A binder for the heme oxygenase of Flavobacteriales faced a site of mixed chemistry, in which hydrophobic side chains and glycine-rich stretches of helix lay among charged and polar groups. The problem was to cover the nonpolar surface without leaving those groups short of partners.

The target sequence was: MMLSDYLKEKTAAYHSEIEEKLESNKLFNSTFTDKNYYKMLQVNHIFLKSYEDSIKQFLNEKDLENLALTKLDKLVLIERDLQELGLEEIKTQKQFELHNRAEAIGALYVIEGSMLGGNVIAKTLKKYPFLENKSFNYFGHYGENLGHIWKTFIAYINQEFTTEEEKQLVFEGTRKAYEDLIAFA

The starting design, a 69-residue minibinder with three helices and a short C-terminal tail, was: MLTEEEEDIVYDALNEFNEELNESDDDITDEEFQKLLKKAVDKVKKGLGLKDEGSEPEALKLMMSFFFF

The two are predicted to dock like this:
């Protein structure tokens, strides 16, 4: 079983829980609201603030060279969006528990996987008058490159983590990230 | 569990959907969005051999399983 299949199977319940809490299924029937967007932005902000630097510290030079998505300062982008909207940040006292490269890749999987839905946000939410002139810096930053970036990421991690032990360590990072994301929501 | 070929069909439909969504110079209307979404859903249905009637919710659920929200 490839790592990506393993992760999708092991995280299905977590994915369903965060989808319910953030109401992200409403993106696909055009009922996703501006208030749903504000909550999703705030949750992703505290999640990035909690994880982004730790993830980058554990990635090796090969990862950084092969994963162009790691070169973008996502925290800066989402903080600009919060400031533009006048939204307060969520506070947390939680300590991080990433311990290795495999766990960092697992947490990165959660961050980058959310971007497929994020582009729908950037293209559809301007129907709300307050959002008409907003930038959507975080959810809109990949644009048309999103599918290529994700496919490249998946192919890379499937090549890099092939043993059962390696896949289990990646899942530990994914599990921790999903549990925190769900707690912030 | 989808086969590797079936997953590629879903990914290709999502990539085309995302590319078409981004080709607009202006903000997309709900009607235009639903048209693009239906095109992608129909591509998944045909590629996976799902029955025409009642299979749109199943195809949409498969596409949504590739979104991590």
């Amino acid at each position: 079983m490839m790592l990506s299949d393993y992760l999708k199977e092991k995280t299905a319940a977590y994915h369903s829980e965060i989808e319910e809490k953030l109401e992200s299924n409403k993106l696909f029937n055009s009922t996703f609201t501006d208030k749903n967007y504000y909550k999703m932005l705030q949750v992703n902000h505290i999640f990035l603030k909690s994880y982004e630097d730790s993830i980058k510290q554990f990635l090796n030079e090969k990862d950084l060279e092969n994963l162009a998505l790691t070169k973008l300062d996502k925290l800066v982008l989402i903080e600009r969006d919060l400031q533009e909207l006048g939204l307060e940040e969520i506070k947390t006292q939680k300590q991080f528990e990433l311990h290795n490269r495999a766990e960092a890749i697992g947490a990165l999987y959660v961050i980058e996987g959310s971007m497929l839905g994020g582009n729908v946000i950037a293209k559809t939410l301007k129907k709300y008058p307050f959002l008409e002139n907003k930038s959507f810096n975080y959810f809109g930053h990949y644009g048309e490159n999103l599918g290529h970036i994700w496919k490249t990421f998946i192919a890379y991690i499937n090549q890099e983590f092939t043993t059962e032990e390696e896949k289990q360590l990646v899942f530990e990072g994914t599990r921790k990230a999903y549990e925190d994301l769900i707690a912030f929501a | 569990m989808l086969t590797e070929e079936e997953e590629d069909i879903v990914y290709d439909a999502l990539n085309e959907f995302n590319e078409e969504l981004n080709e607009s110079d202006d903000d997309i209307t709900d009607e235009e969005f639903q048209k693009l979404l239906k095109k992608a859903v129909d591509k998944v249905k045909k590629g996976l051999g799902l029955k025409d009637e009642g299979s749109e919710p199943e195809a949409l659920k498969l596409m949504m399983s590739f979104f991590f929200f």

All structures and effects on binding were computed, and none was tested experimentally. Each design was made from, and compared with, the best one so far, termed the incumbent.

Following D30S, in the binder's second helix, predicted affinity decreased relative to the starting design. Asp30 had formed a salt bridge with target Lys127 and rested against target Ser30. The serine kept only a hydrogen bond to the lysine, probably a poor substitute for a charge pair. The change was discarded.

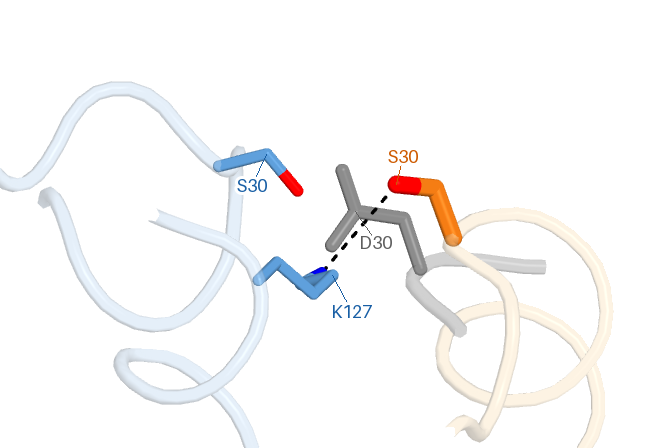
D30S beside target Ser30 and Lys127, with the old side chain gray, the new one orange and target residues blue. The close-ups each come from a single predicted structure, whose polar contacts are dashed; a bond that most other predictions lack is treated as absent in the text.

With F67Y and F68L together in the tail, modeled binding deteriorated. Tyr67 preserved the contacts of the phenylalanine and added target Val120, while Leu68 stayed against target Gly113 and reached Tyr109. These contacts did not explain the decline, and neither change was retained.

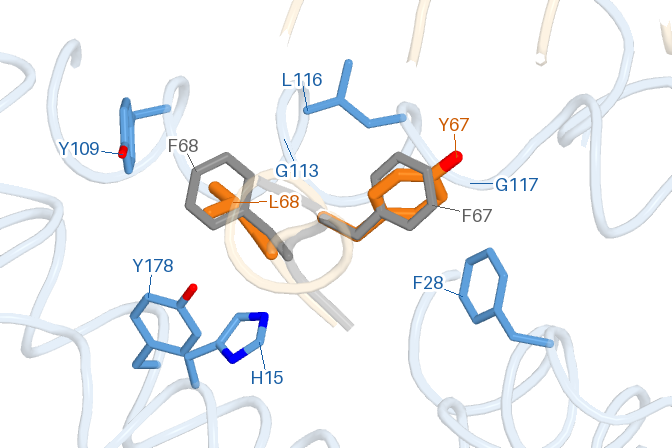
F67Y and F68L near target Phe28, Tyr109, Gly113 and Leu116.

The predicted affinity conferred by L21F and F66Y, in the first and third helices, trailed far behind the incumbent's. Leu21 had nestled among target Asn119, Val120 and Lys123, whereas Phe66 only grazed Lys8 and Leu116. The variant could not be placed reliably on the target. Crowding by a ring at position 21 was one possible cause, but Tyr66 could not be excluded.

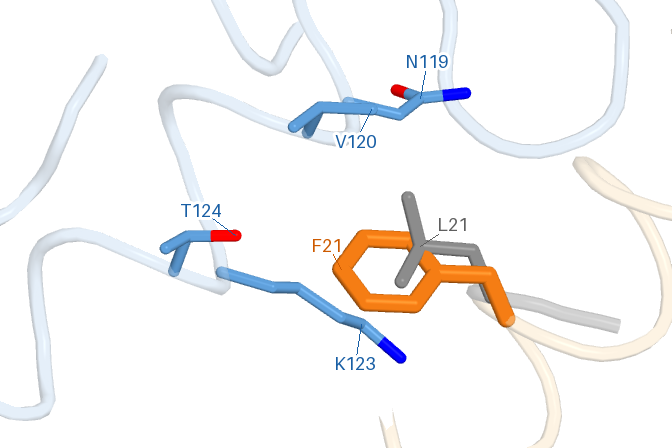
L21F with target Asn119, Val120, Lys123 and Thr124.

Benchmarked against the incumbent, the N22Y variant ranked higher for predicted binding. Asn22, in the first helix, had hydrogen-bonded to the backbone of target Gly143. Tyrosine gave up that bond but still lay against Gly143 and Glu144, and its backbone bonded to target Lys123. A broad ring may have covered this surface better than a small amide. This design became the incumbent.

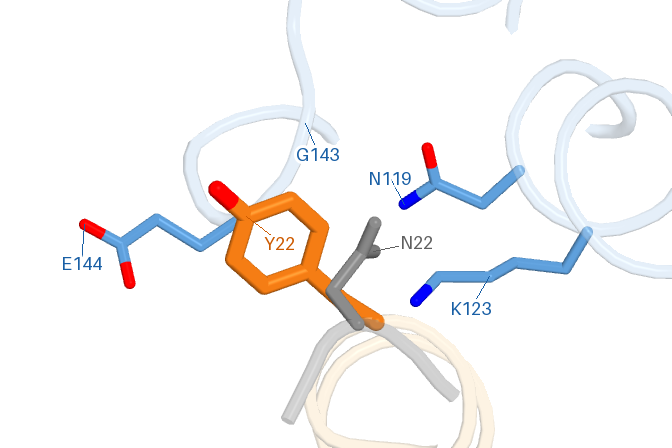
N22Y with target Asn119, Lys123, Gly143 and Glu144.

Modeled affinity increased again following N18D and F33L. In the first helix, Asp18 kept the hydrogen bond to target Asn119 but lost contact with Leu146. In the second, Leu33 retained target Val120 and Thr124 while releasing Phe28. Binder Tyr22 also gained a hydrogen bond to Asn119, suggesting a local readjustment. The credit could not be divided, and both changes were carried forward.

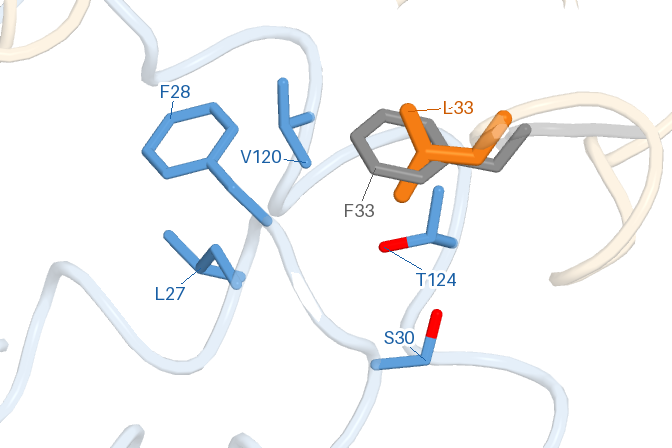
F33L with target Phe28, Val120 and Thr124.

For F66R with F69V, predicted binding deteriorated. Arg66 put a positive charge beside target Lys8, where phenylalanine had made a nonpolar contact. The terminal Phe69 had occupied a largely hydrophobic pocket including target Ile18, Leu22, Tyr178 and Leu181; valine kept the backbone bonds to Gly113 and Tyr178 but no longer filled it. Either repulsion or lost burial could have accounted for the result.

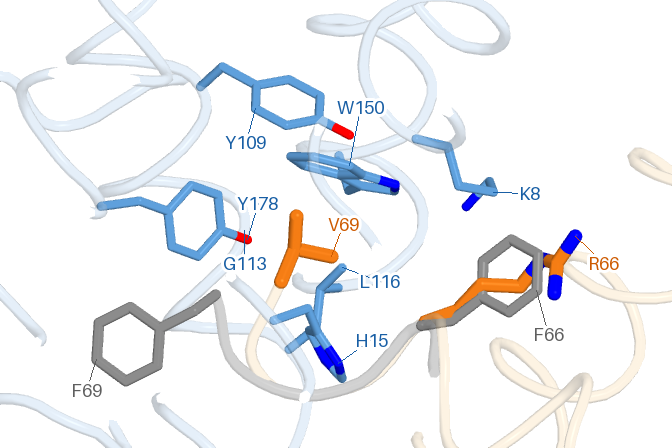
F69V and F66R near target Lys8, Tyr109, Gly113 and Tyr178.

The computed affinity conferred by Y11K and F69Q fell far short of the incumbent's. Tyr11, in the first helix, had lain against target Trp150 and hydrogen-bonded to it, whereas lysine found no stable partner. Gln69 held the backbone bonds but left the pocket. Removing two aromatic contacts at once probably explained the size of the loss.

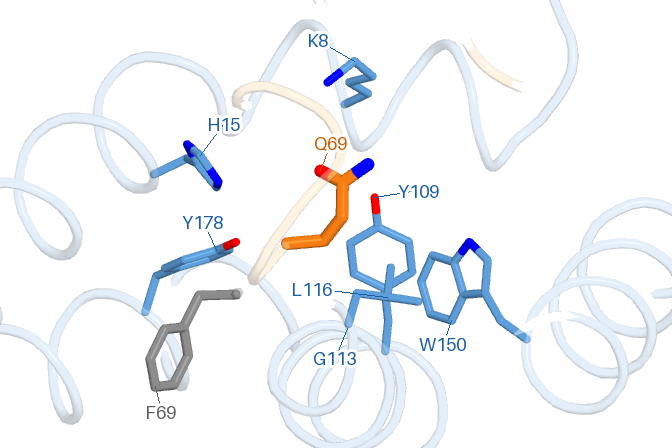
F69Q with target Tyr109, Gly113 and Tyr178.

Against the incumbent, the D18S variant ranked lower for predicted binding. Serine still hydrogen-bonded to target Asn119, but binder Tyr22 lost its bond to that residue, and Tyr11 its bond to Trp150. The longer, charged aspartate may have seated the first helix better, and it was kept.

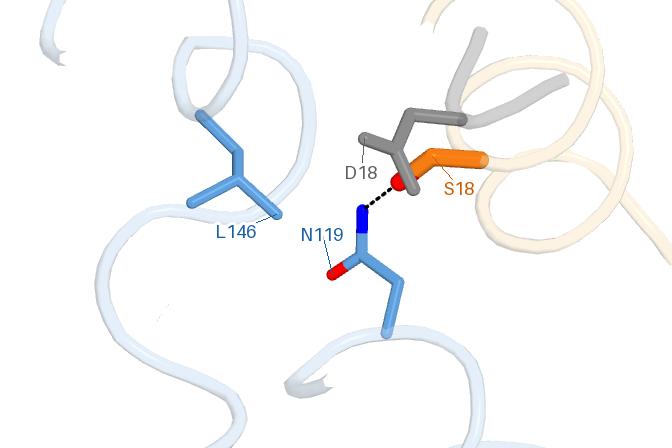
D18S with target Asn119 and Leu146.

After F67M, expected affinity decreased. Methionine maintained the tail's backbone bond to target His15 and its contacts with Phe28 and Leu116, but lost Gly117. A flat ring plausibly fitted the surface exposed at a glycine better than a flexible chain did.

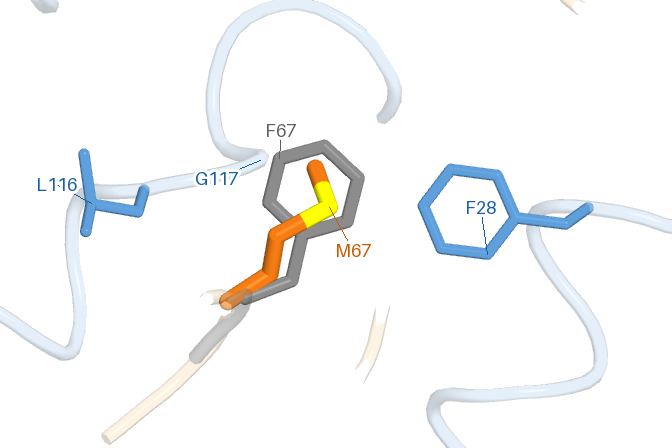
F67M with target Phe28, Leu116 and Gly117.

With Y11F, modeled binding persisted essentially unchanged. Phenylalanine gave up the hydrogen bond to target Trp150 but lay against Gly147, Trp150 and Lys151. The hydroxyl therefore appeared dispensable so long as the ring remained. The incumbent kept its tyrosine.

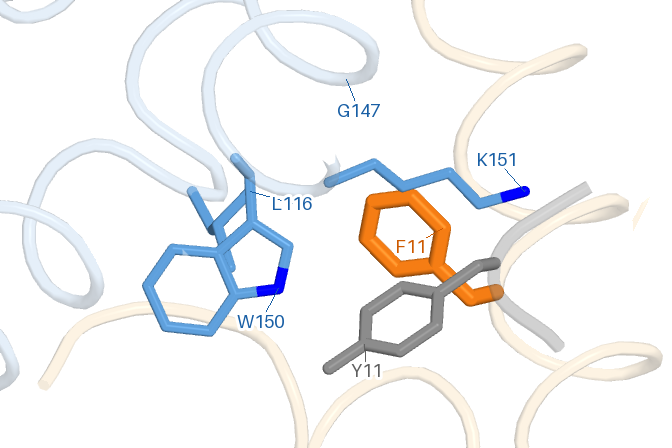
Y11F with target Gly147, Trp150 and Lys151.

The affinity predicted for L33H with F69L lay far below the incumbent's. Leu33 had touched target Val120 and Thr124, whereas the more polar histidine only brushed Leu27, Ser30 and Thr124. Leu69 still reached target Ile18 and Leu181 but lost Leu22 and the backbone bonds to Gly113 and Tyr178. Poorer nonpolar contact at both sites may have contributed.

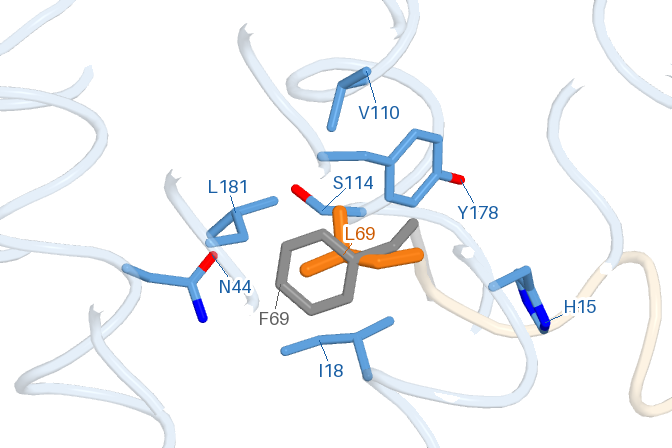
F69L with target His15, Ile18, Tyr178 and Leu181.

Compared with the incumbent, the variant carrying N15I and L33F ranked about equally for predicted binding. Ile15, in the first helix, touched target Gly147 as asparagine had, and the restored Phe33 kept Val120 but not Thr124. The changes may have been individually neutral or may have offset each other; the pair was not adopted.

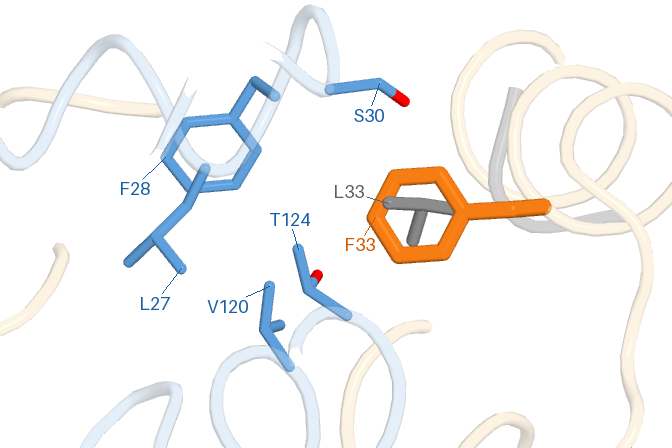
L33F with target Phe28, Val120 and Thr124.

Following E7D and Q34N, computed affinity decreased. Both changes shortened a side chain by one methylene. Asp7, in the first helix, remained near the like charge of target Asp5. Gln34, in the second, had hydrogen-bonded to target Ser30 and the Phe28 backbone, and asparagine made neither bond. That lost reach was the likelier cause, although it was not isolated.

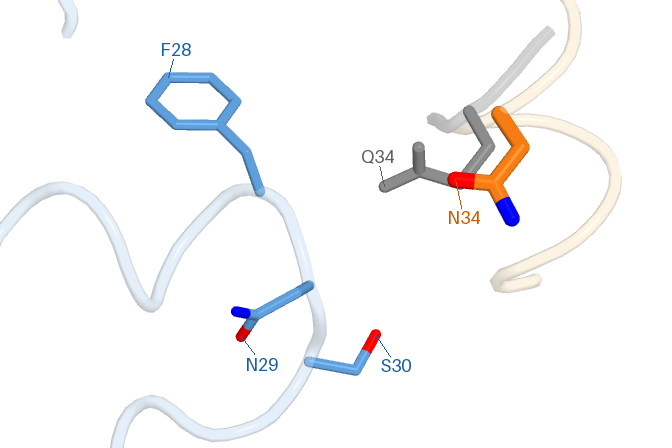
Q34N with target Phe28, Asn29 and Ser30.

For L21K with F66Y, predicted binding deteriorated sharply. Leu21 had adjoined target Asn119 and Val120, and Phe66 target Lys8, but the variant yielded no trustworthy complex. Lysine would have brought a charge against Val120 and near Lys123. However, both designs that replaced Leu21 also carried F66Y, so the tyrosine remained an alternative explanation.

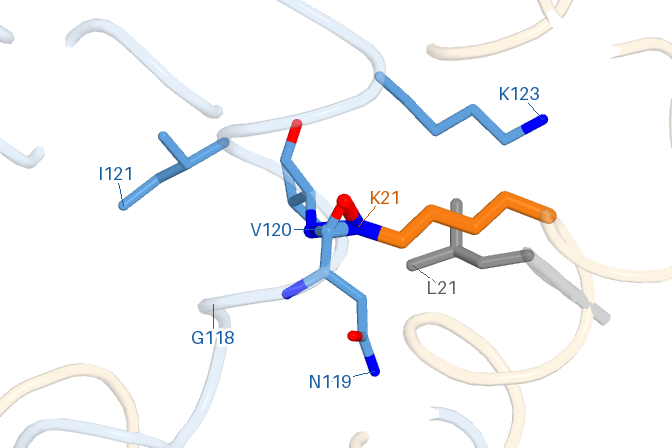
L21K with target Asn119, Val120 and Lys123.

The modeled affinity conferred by D27Y and M64I roughly equaled the incumbent's. In the loop after the first helix, Tyr27 extended the aspartate's contact with target Lys126 to include Lys127. In the third helix, Ile64 kept target Phe28 but lost Asn25. A small gain and a small loss may have canceled, and the incumbent stood.

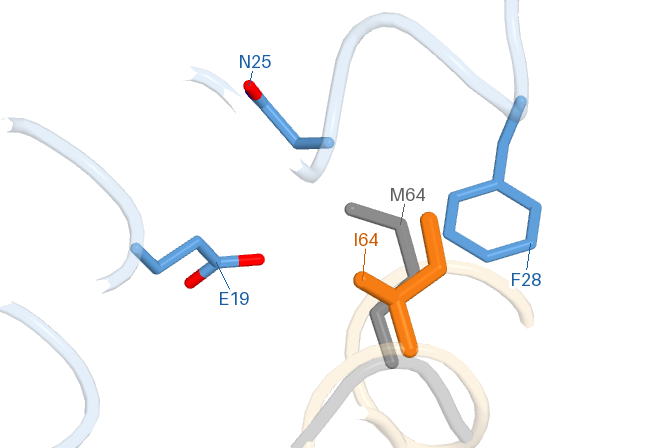
M64I with target Glu19, Asn25 and Phe28.

Set against the incumbent, the F68M variant ranked lower for predicted binding. Phe68 had been enclosed by target residues including Leu27, Phe28, Ile121 and Phe139. Methionine instead lay by Tyr109 and Trp150 and took over the backbone bonds to Gly113 and Tyr178 from binder Phe69. The ring thus seemed to hold the tail in register as well as fill a pocket.

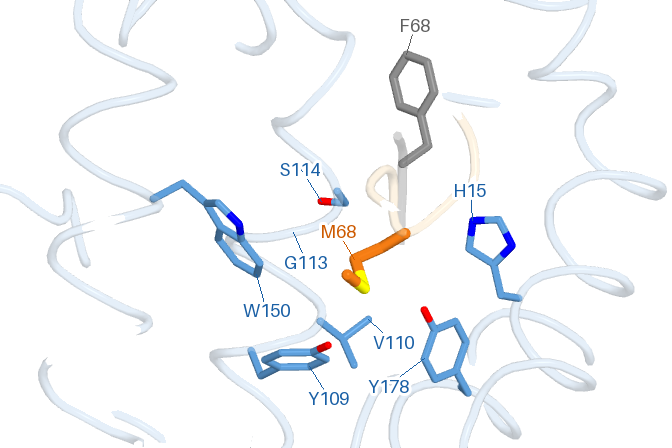
F68M with target Tyr109, Gly113, Trp150 and Tyr178.

Following E4H and N15I, both in the first helix, predicted affinity increased. Glu4 had lacked a steady partner, whereas histidine touched target Met2 and hydrogen-bonded to Asp5, removing a negative charge near that carboxylate. Ile15 again met target Gly147, and binder Leu14 gained contact with Leu116. Neither change was tested alone, and both were kept.

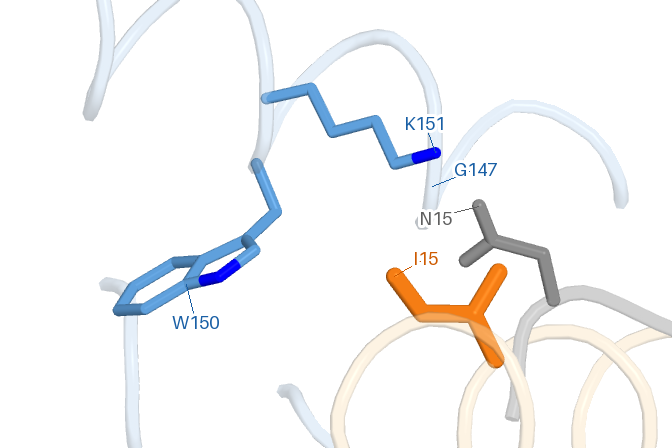
N15I with target Gly147, Trp150 and Lys151.

This design was the best overall. It carried E4H, N15I, N18D, N22Y and F33L, had a confidently modeled interface, and was predicted to bind far better than the starting design.

Its sequence was: MLTHEEEDIVYDALIEFDEELYESDDDITDEELQKLLKKAVDKVKKGLGLKDEGSEPEALKLMMSFFFF

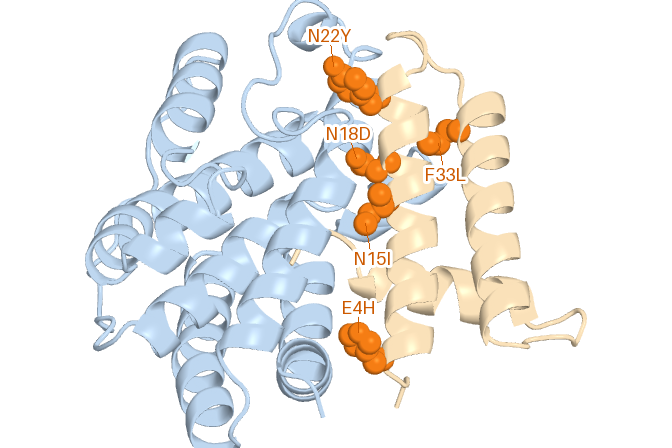
The final complex, with the target pale blue, the binder pale orange and side chains that differ from the start as orange spheres.

Taken together, the predictions favored an aromatic tail, with binder Phe67 against target Phe28 and Gly117, and Phe68 and Phe69 in hydrophobic pockets. The evidence was direct at positions 67 and 68, where methionine was inferior, and came from paired changes at 69. Along the first helix they favored tyrosine at 22 over target Gly143 and Glu144, aspartate rather than serine at 18 beside Asn119, and either tyrosine or phenylalanine at 11 against Trp150. In the second helix, they favored an aspartate at 30, able to pair with target Lys127.

Support for the binder's His4, Ile15, Leu21, Leu33, Gln34 and Phe66 was less certain, because none was varied alone. The models argued against shortening side chains that reached polar partners, replacing the tail's rings with smaller or polar groups, placing a positive charge beside target Lys8, and combining Tyr66 with a bulky or charged residue at 21.